User: The target is a HEPN domain-containing protein: MNHHDEASLRSAISRAYYGVFCISRNKKDFKNYKLKKGENIHRIIINKYKNSHDNNEKIVGKYLDDLRRNRNYSDYDEDKTIDFELAQRVLIKTKKILDNLGIKL
The starting binder is a nanobody: QVQLQESGGGLVQAGGSLRLSCAASGGTFSGFPMGWFRQAPGKEREFVAASSWSGGSTYYADSVRGRFTISRDNAKNTVYLEMNSLKPEDTAVYYCAAAIGFAGFLRRPENVAFWGQGTQVTVSS

In silico complex, binder last:
């Protein structure tokens, strides 16, 4: 994969995470939540799902956390490989999140 | 190496029909939303049609709704664009595209993760 293709793929992966995160946040009615000092909205939302009594929501939290960590490494780790296999793994996780939220793709 | 390769383009008279194919190789795209863009000379690449990974949801630009049909055969790793009632303004290079996530991402070219190489469609008066 040449440099131009990697940049497009890196952007697409980041946008995939942001998209499913926003949907997950809105499902918890947090679209207009006012952040307090020291709070991280991504961590708050992921923890709400992970700590839920609903098994589907626990799965959402697990995969959101996985995608968030991968996105952070992808953005800051120059040695991380951005390839088709990573794109497939991200796609599978986004699909799992949406399925467990009851949202048809 | 993953590649998307379009075929089926050509010269056709107004009112005619063409069927474009986009064959994927070097990787399986059955899980990806896929679609079509086009670019006329001197214009920006614009959205034409998109399909969810299953084919269950399809989306069209207003300019082609009712004339174009997107479909896919995941067993053949291929997406199709059936173009009917062609007009001279449909003249463009047509590009296959895949995104990560939602079919809605395919409405904007900056969200595309993988592009095809393009096939020319020319509609004469």
């Amino acid at each position: 994969m040449n440099h131009h293709d990697e940049a497009s793929l890196r952007s697409a992966i980041s946008r995939a995470y942001y998209g499913v995160f926003c949907i997950s946040r809105n499902k918890k009615d947090f679209k207009n939540y006012k952040l307090k000092k020291g709070e991280n909205i991504h961590r708050i939302i992921i923890n709400k799902y992970k700590n839920s009594h609903d098994n589907n929501e626990k799965i959402v939290g697990k995969y959101l956390d996985d995608l968030r960590r991968n996105r952070n490494y992808s953005d800051y780790d120059e040695d991380k490989t951005i390839d088709f296999e990573l794109a497939q793994r991200v796609l599978i996780k986004t699909k799992k999140i949406l399925d467990n939220l009851g949202i048809k793709l | 190496q993953v590649q998307l390769q379009e075929s089926g383009g050509g010269l056709v008279q107004a009112g005619g029909s063409l069927r474009l194919s986009c064959a994927a190789s070097g990787g399986t795209f059955s899980g990806f939303p896929m679609g079509w863009f086009r670019q006329a000379p001197g214009k920006e690449r614009e959205f034409v049609a998109a399909s969810s990974w299953s084919g269950g949801s399809t989306y069209y630009a207003d300019s082609v709704r009712g004339r174009f049909t997107i479909s896919r055969d995941n067993a053949k790793n291929t997406v199709y664009l059936e173009m009917n009632s062609l007009k001279p303004e449909d003249t463009a290079v047509y590009y296959c595209a895949a995104a990560i996530g939602f079919a809605g991402f395919l409405r904007r070219p900056e969200n595309v993760a993988f592009w095809g190489q393009g096939t020319q469609v020319t509609v004469s008066s």
Where do they meet?

Reply: On a mostly helical surface, where the target's stretch from S8 to I23 lies beside that from F84 to L98. The binder docks mainly through CDR3 and CDR1, and numbering is sequential along each chain. All structures and binding changes here are computed predictions, not observations.

User: Does F29L+F32L compromise recognition of the target?

Reply: Yes, predicted recognition is badly compromised. In CDR1, the binder's F29 rests on the target's F84, and F32 covers F84, A87, Q88 and L91. With leucines, no reliable pose emerges, suggesting that greasiness alone cannot replace these broad rings. The starting design remains the incumbent, the best so far.

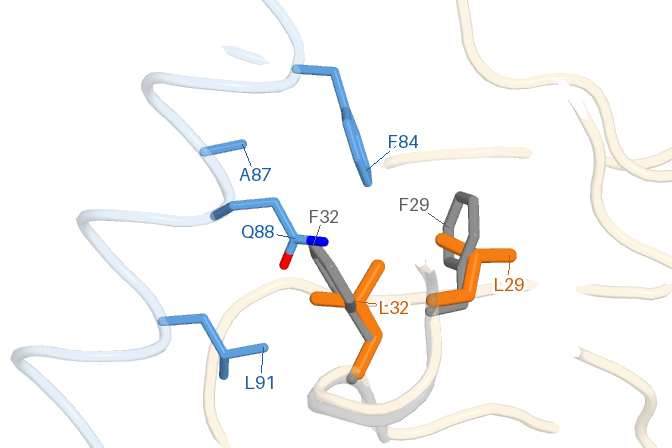
F29L+F32L near the target's F84, A87, Q88 and L91, with old side chains gray, new ones orange and target residues blue. Throughout, dashed lines are the polar contacts of just the one model drawn; only those that persist from model to model count as bonds in the text.

User: Is binding lower or higher after I100Y+F102Y?

Reply: Far lower in the prediction, with no dependable pose. In CDR3, I100 fits among the target's A12, I13, A16, A87, V90 and L91, while F102 meets I23, L98 and L105. Tyrosine may crowd the first pocket or bring an unpartnered hydroxyl into either.

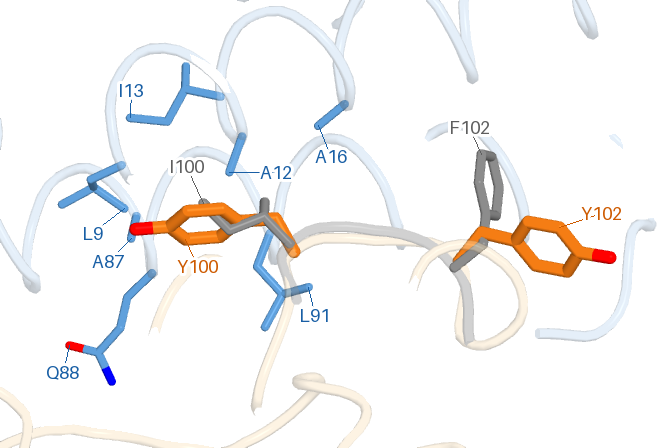
I100Y+F102Y overlaid on the earlier pose, near the target's A12, I13, A16 and L91.

User: Does G27D+S57N make this a weaker binder?

Reply: Yes, it is predicted to be much weaker, and its placement becomes uncertain. G27 in CDR1 only grazes the target's F84, as S57 in CDR2 does L105. Such light contacts explain little, though CDR1 may need glycine's flexibility.

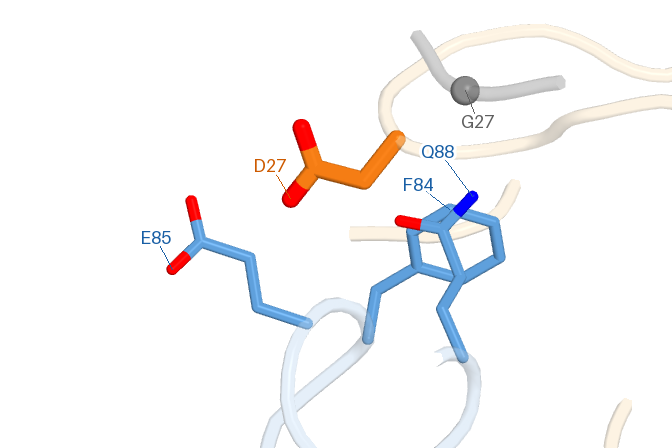
G27D overlaid on the earlier pose, near the target's F84, E85 and Q88.

User: Compared with the incumbent, does W53F+S54N improve binding?

Reply: Yes, predicted binding improves, and this becomes the incumbent. In CDR2, W53 lies against the target's K95, whereas F53 lies against L105. Position 54 makes no lasting contact either way. The smaller ring may fit this edge better, but neither replacement is isolated.

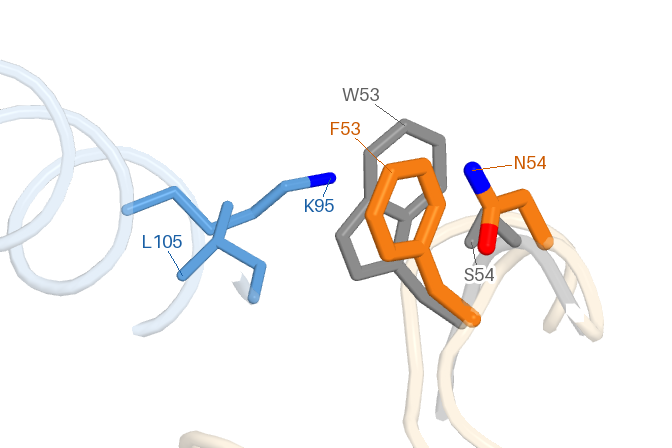
W53F+S54N near the target's K95 and L105.

User: What happens to binding with G27D+N111D?

Reply: It is expected to get much weaker, with no trustworthy pose. The incumbent's G27 brushes the target's F84, and N111 in CDR3 brushes A12 and R15. An aspartate near arginine looks attractive, yet the pair fares poorly. G27D appears in both poor designs, making it a suspect without clearing N111D.

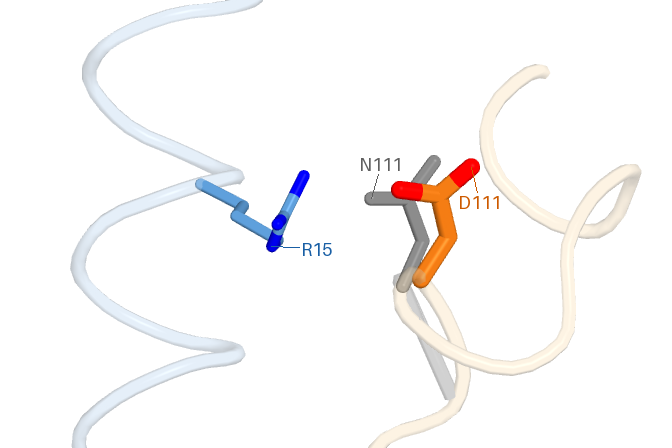
N111D overlaid on the earlier pose, near the target's R15.

User: Report the expected outcome of G101A+V112I.

Reply: Likely improved, and both replacements carry forward. In CDR3, G101 hardly reaches the target's L91 and T94, but A101 packs against T94. I112 stays peripheral, skimming S8 as well as A12. The binder's F102 also gains G19 and V20, and F105 gains R15. Alanine's methyl plausibly fills a gap or steadies the loop, though isoleucine may contribute.

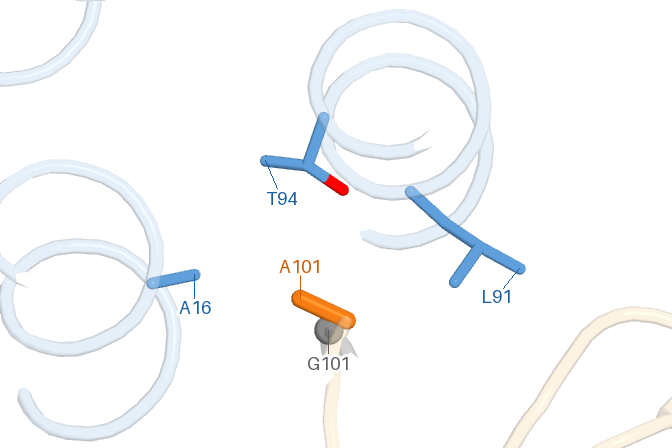
G101A near the target's A16, L91 and T94.

User: Does I100L+A103D compromise recognition?

Reply: No, predicted recognition improves, giving a new incumbent. L100 keeps the target's A12, I13, A87 and V90, gives up A16 and L91, and hydrogen-bonds through its backbone to T94. The binder's F105 gains G19, while F102 loses G19 and V20 and F32 loses A87. Leucine's different branching may reseat CDR3. Position 103 has no steady contact before or after, so its share is unclear.

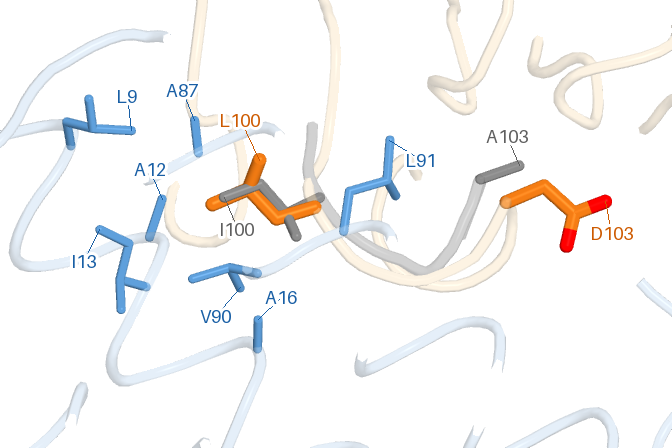
I100L+A103D near the target's A12, I13, A87 and V90.

User: Is binding lower or higher after L100I+F105L?

Reply: Lower, by prediction, so the incumbent stays. I100 restores the earlier packing but forfeits the hydrogen bond to the target's T94. F105 spans the target's R15, A16 and G19, whereas L105 in the binder reaches only A16. Either loss could matter, and the contacts regained by the binder's F32 and F102 evidently do not compensate.

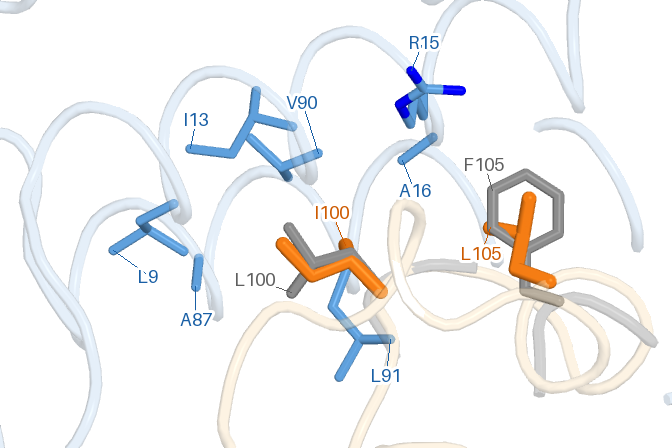
L100I+F105L near the target's I13, R15, A16 and V90.

User: Does F32N+L100F make this a weaker binder?

Reply: Yes, far weaker in the model, which finds no convincing pose. Asparagine removes the ring covering the target's F84, Q88 and L91. Phenylalanine may be too bulky for the pocket L100 occupies between A12, I13, A87 and V90.

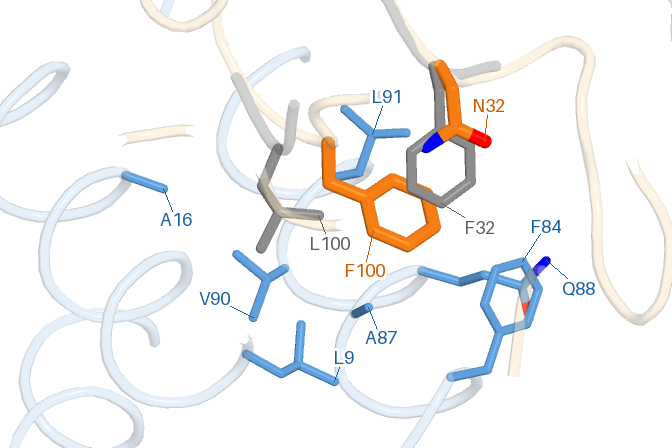
F32N+L100F overlaid on the earlier pose, near the target's F84, A87, V90 and L91.

User: Does S52E+I112L improve on the incumbent?

Reply: No, predicted binding declines. In CDR2, E52 loses serine's faint contact with the target's L105, while L112 skims S8 and A12 just as isoleucine does. The binder's F102 trades I23 for L91 and K95, and A101 gains A16. That rearrangement may be costly, but the contacts do not identify its cause.

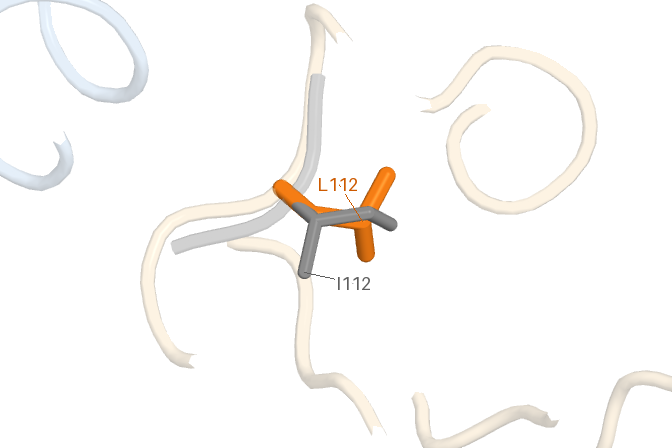
I112L, with no target residue close enough to be drawn.

User: What happens with F32Y+F102Y?

Reply: Predicted binding gets much weaker, and no reliable pose remains. The incumbent's F32 lies on the target's F84, Q88 and L91, and F102 on I23 and L98. Each ring gains only a hydroxyl, so at least one site seems unable to accommodate its size or polarity.

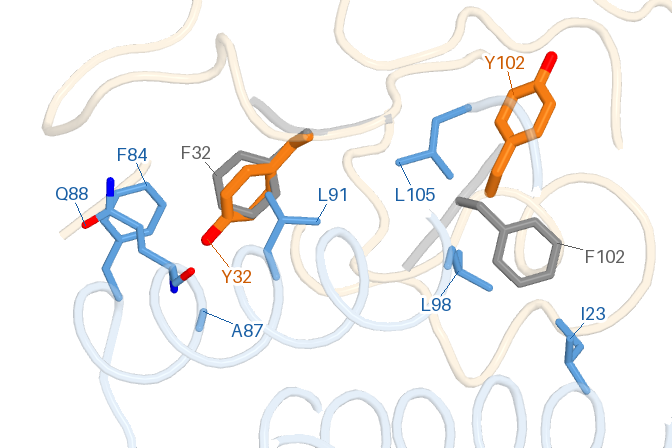
F32Y+F102Y overlaid on the earlier pose, near the target's I23, F84, L91 and L98.

User: Report the expected outcome of A99S+F105Y.

Reply: Likely severely impaired. In CDR3, S99 loses alanine's light touch on the target's L91, and Y105 keeps G19 but loses R15 and A16. The binder's A101 leaves T94, and E110 loses its backbone hydrogen bond to R15. N111 now packs against R15, but the binder's R108 also approaches that like charge. The added hydroxyls may push the loop out of position.

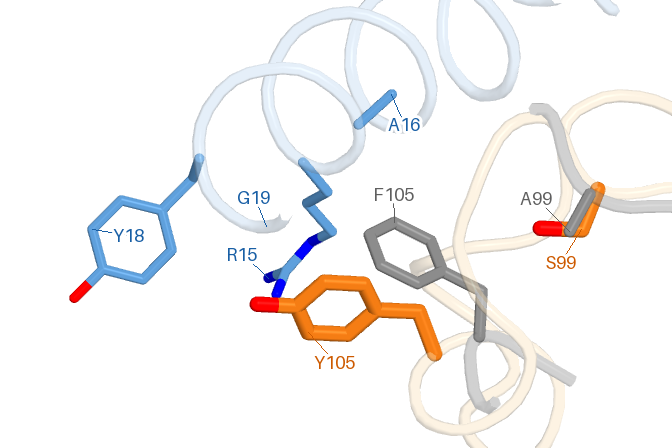
A99S+F105Y near the target's R15, A16, Y18 and G19.

User: Does F53W+A101N compromise recognition?

Reply: Yes, predicted recognition is compromised. The incumbent's F53 now rests on the target's K95, as does W53. N101 exchanges alanine's packing on T94 for contact with A16 and a hydrogen bond to its backbone. That bond may not repay burying a polar amide, although restoring tryptophan could also contribute.

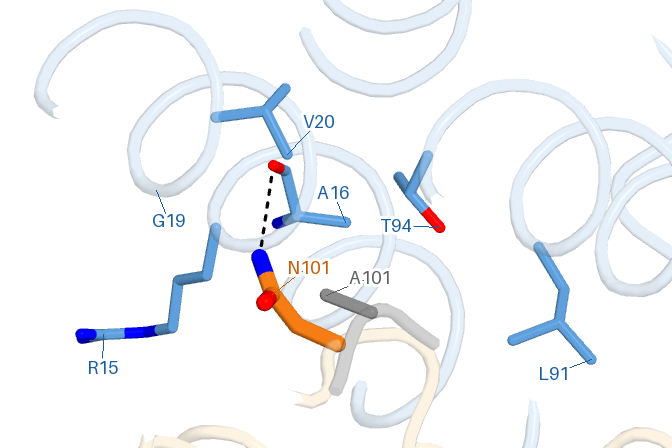
A101N near the target's A16, G19, L91 and T94.

User: Is binding lower or higher after L100S+F102V?

Reply: Much lower in the prediction, without a dependable pose. Both side chains shrink. Serine probably leaves the pocket by the target's I13 and V90 underfilled, and valine may fall short of I23 and L98.

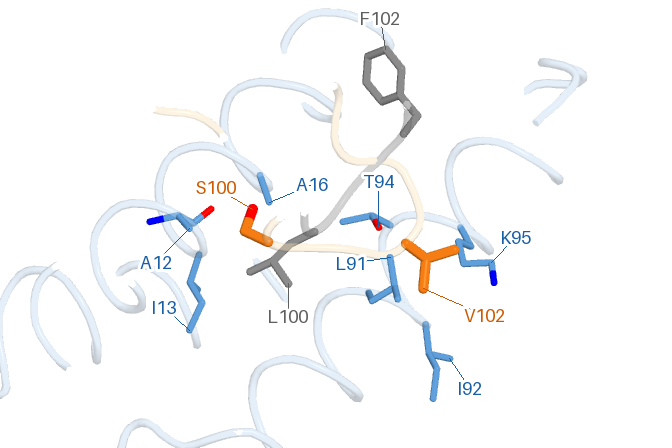
L100S+F102V overlaid on the earlier pose, near the target's A12, I13, L91 and T94.

User: Does T28A+F29N make this a weaker binder?

Reply: Yes, it is computed to be far weaker and cannot be placed reliably. In CDR1, T28 only brushes the target's F84 and Q88, while F29 packs against F84. Losing that ring contact is the likelier cause, though unproven.

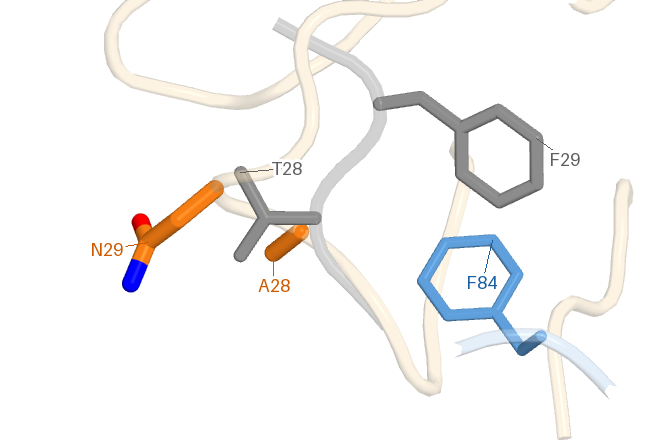
T28A+F29N overlaid on the earlier pose, near the target's F84.

User: Does F29Q+F114L improve on the incumbent?

Reply: No, predicted binding declines sharply, leaving no credible pose. The binder's F29 and F114 both contact the target's F84, and F114, in CDR3, also covers L9 and A87. Replacing both rings probably dismantles the hydrophobic cluster around F84.

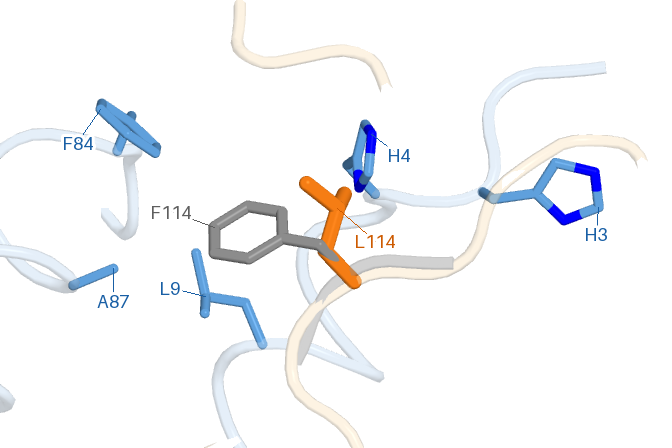
F29Q+F114L overlaid on the earlier pose, near the target's L9, F84 and A87.

User: Which design is best overall?

Reply: The one carrying W53F+S54N+I100L+G101A+A103D+V112I. It is predicted to bind far better than the starting design, with moderate confidence in its interface.
Its sequence is: QVQLQESGGGLVQAGGSLRLSCAASGGTFSGFPMGWFRQAPGKEREFVAASSFNGGSTYYADSVRGRFTISRDNAKNTVYLEMNSLKPEDTAVYYCAAALAFDGFLRRPENIAFWGQGTQVTVSS

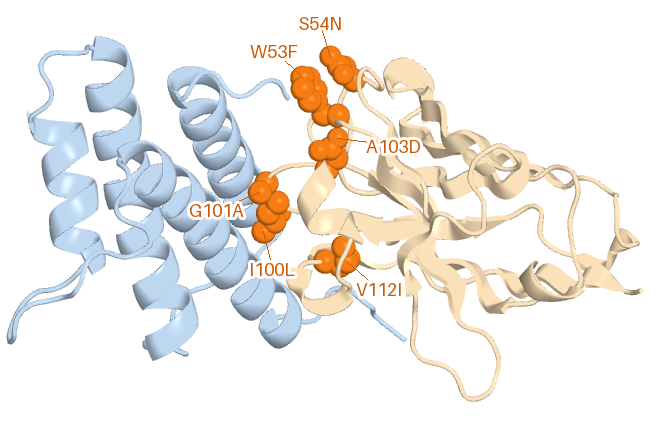
The final complex, target pale blue and binder pale orange, with side chains that differ from the start as orange spheres.

User: What does this target want from a binder?

Reply: The predictions favor closely fitted hydrophobic side chains. The binder's F29, F32 and F114, joined by framework V2, surround the target's F84. In CDR3, leucine at 100 suits the pocket of A12, I13, A87 and V90, with its backbone bonded to T94, and a small alanine at 101 sits against T94. Phenylalanine at 102 reaches I23 and L98, and at 105 it covers R15, A16 and G19, with the backbone of the binder's E110 also holding R15. At the edge, the favored design has F53 against the target's K95.

The predictions disfavor designs that shrink the main rings or add polarity to them, even tyrosine's hydroxyl, as well as those with an aromatic or serine at 100, asparagine at 101 or aspartate at 27. Because replacements come in pairs, each single-position preference remains an inference.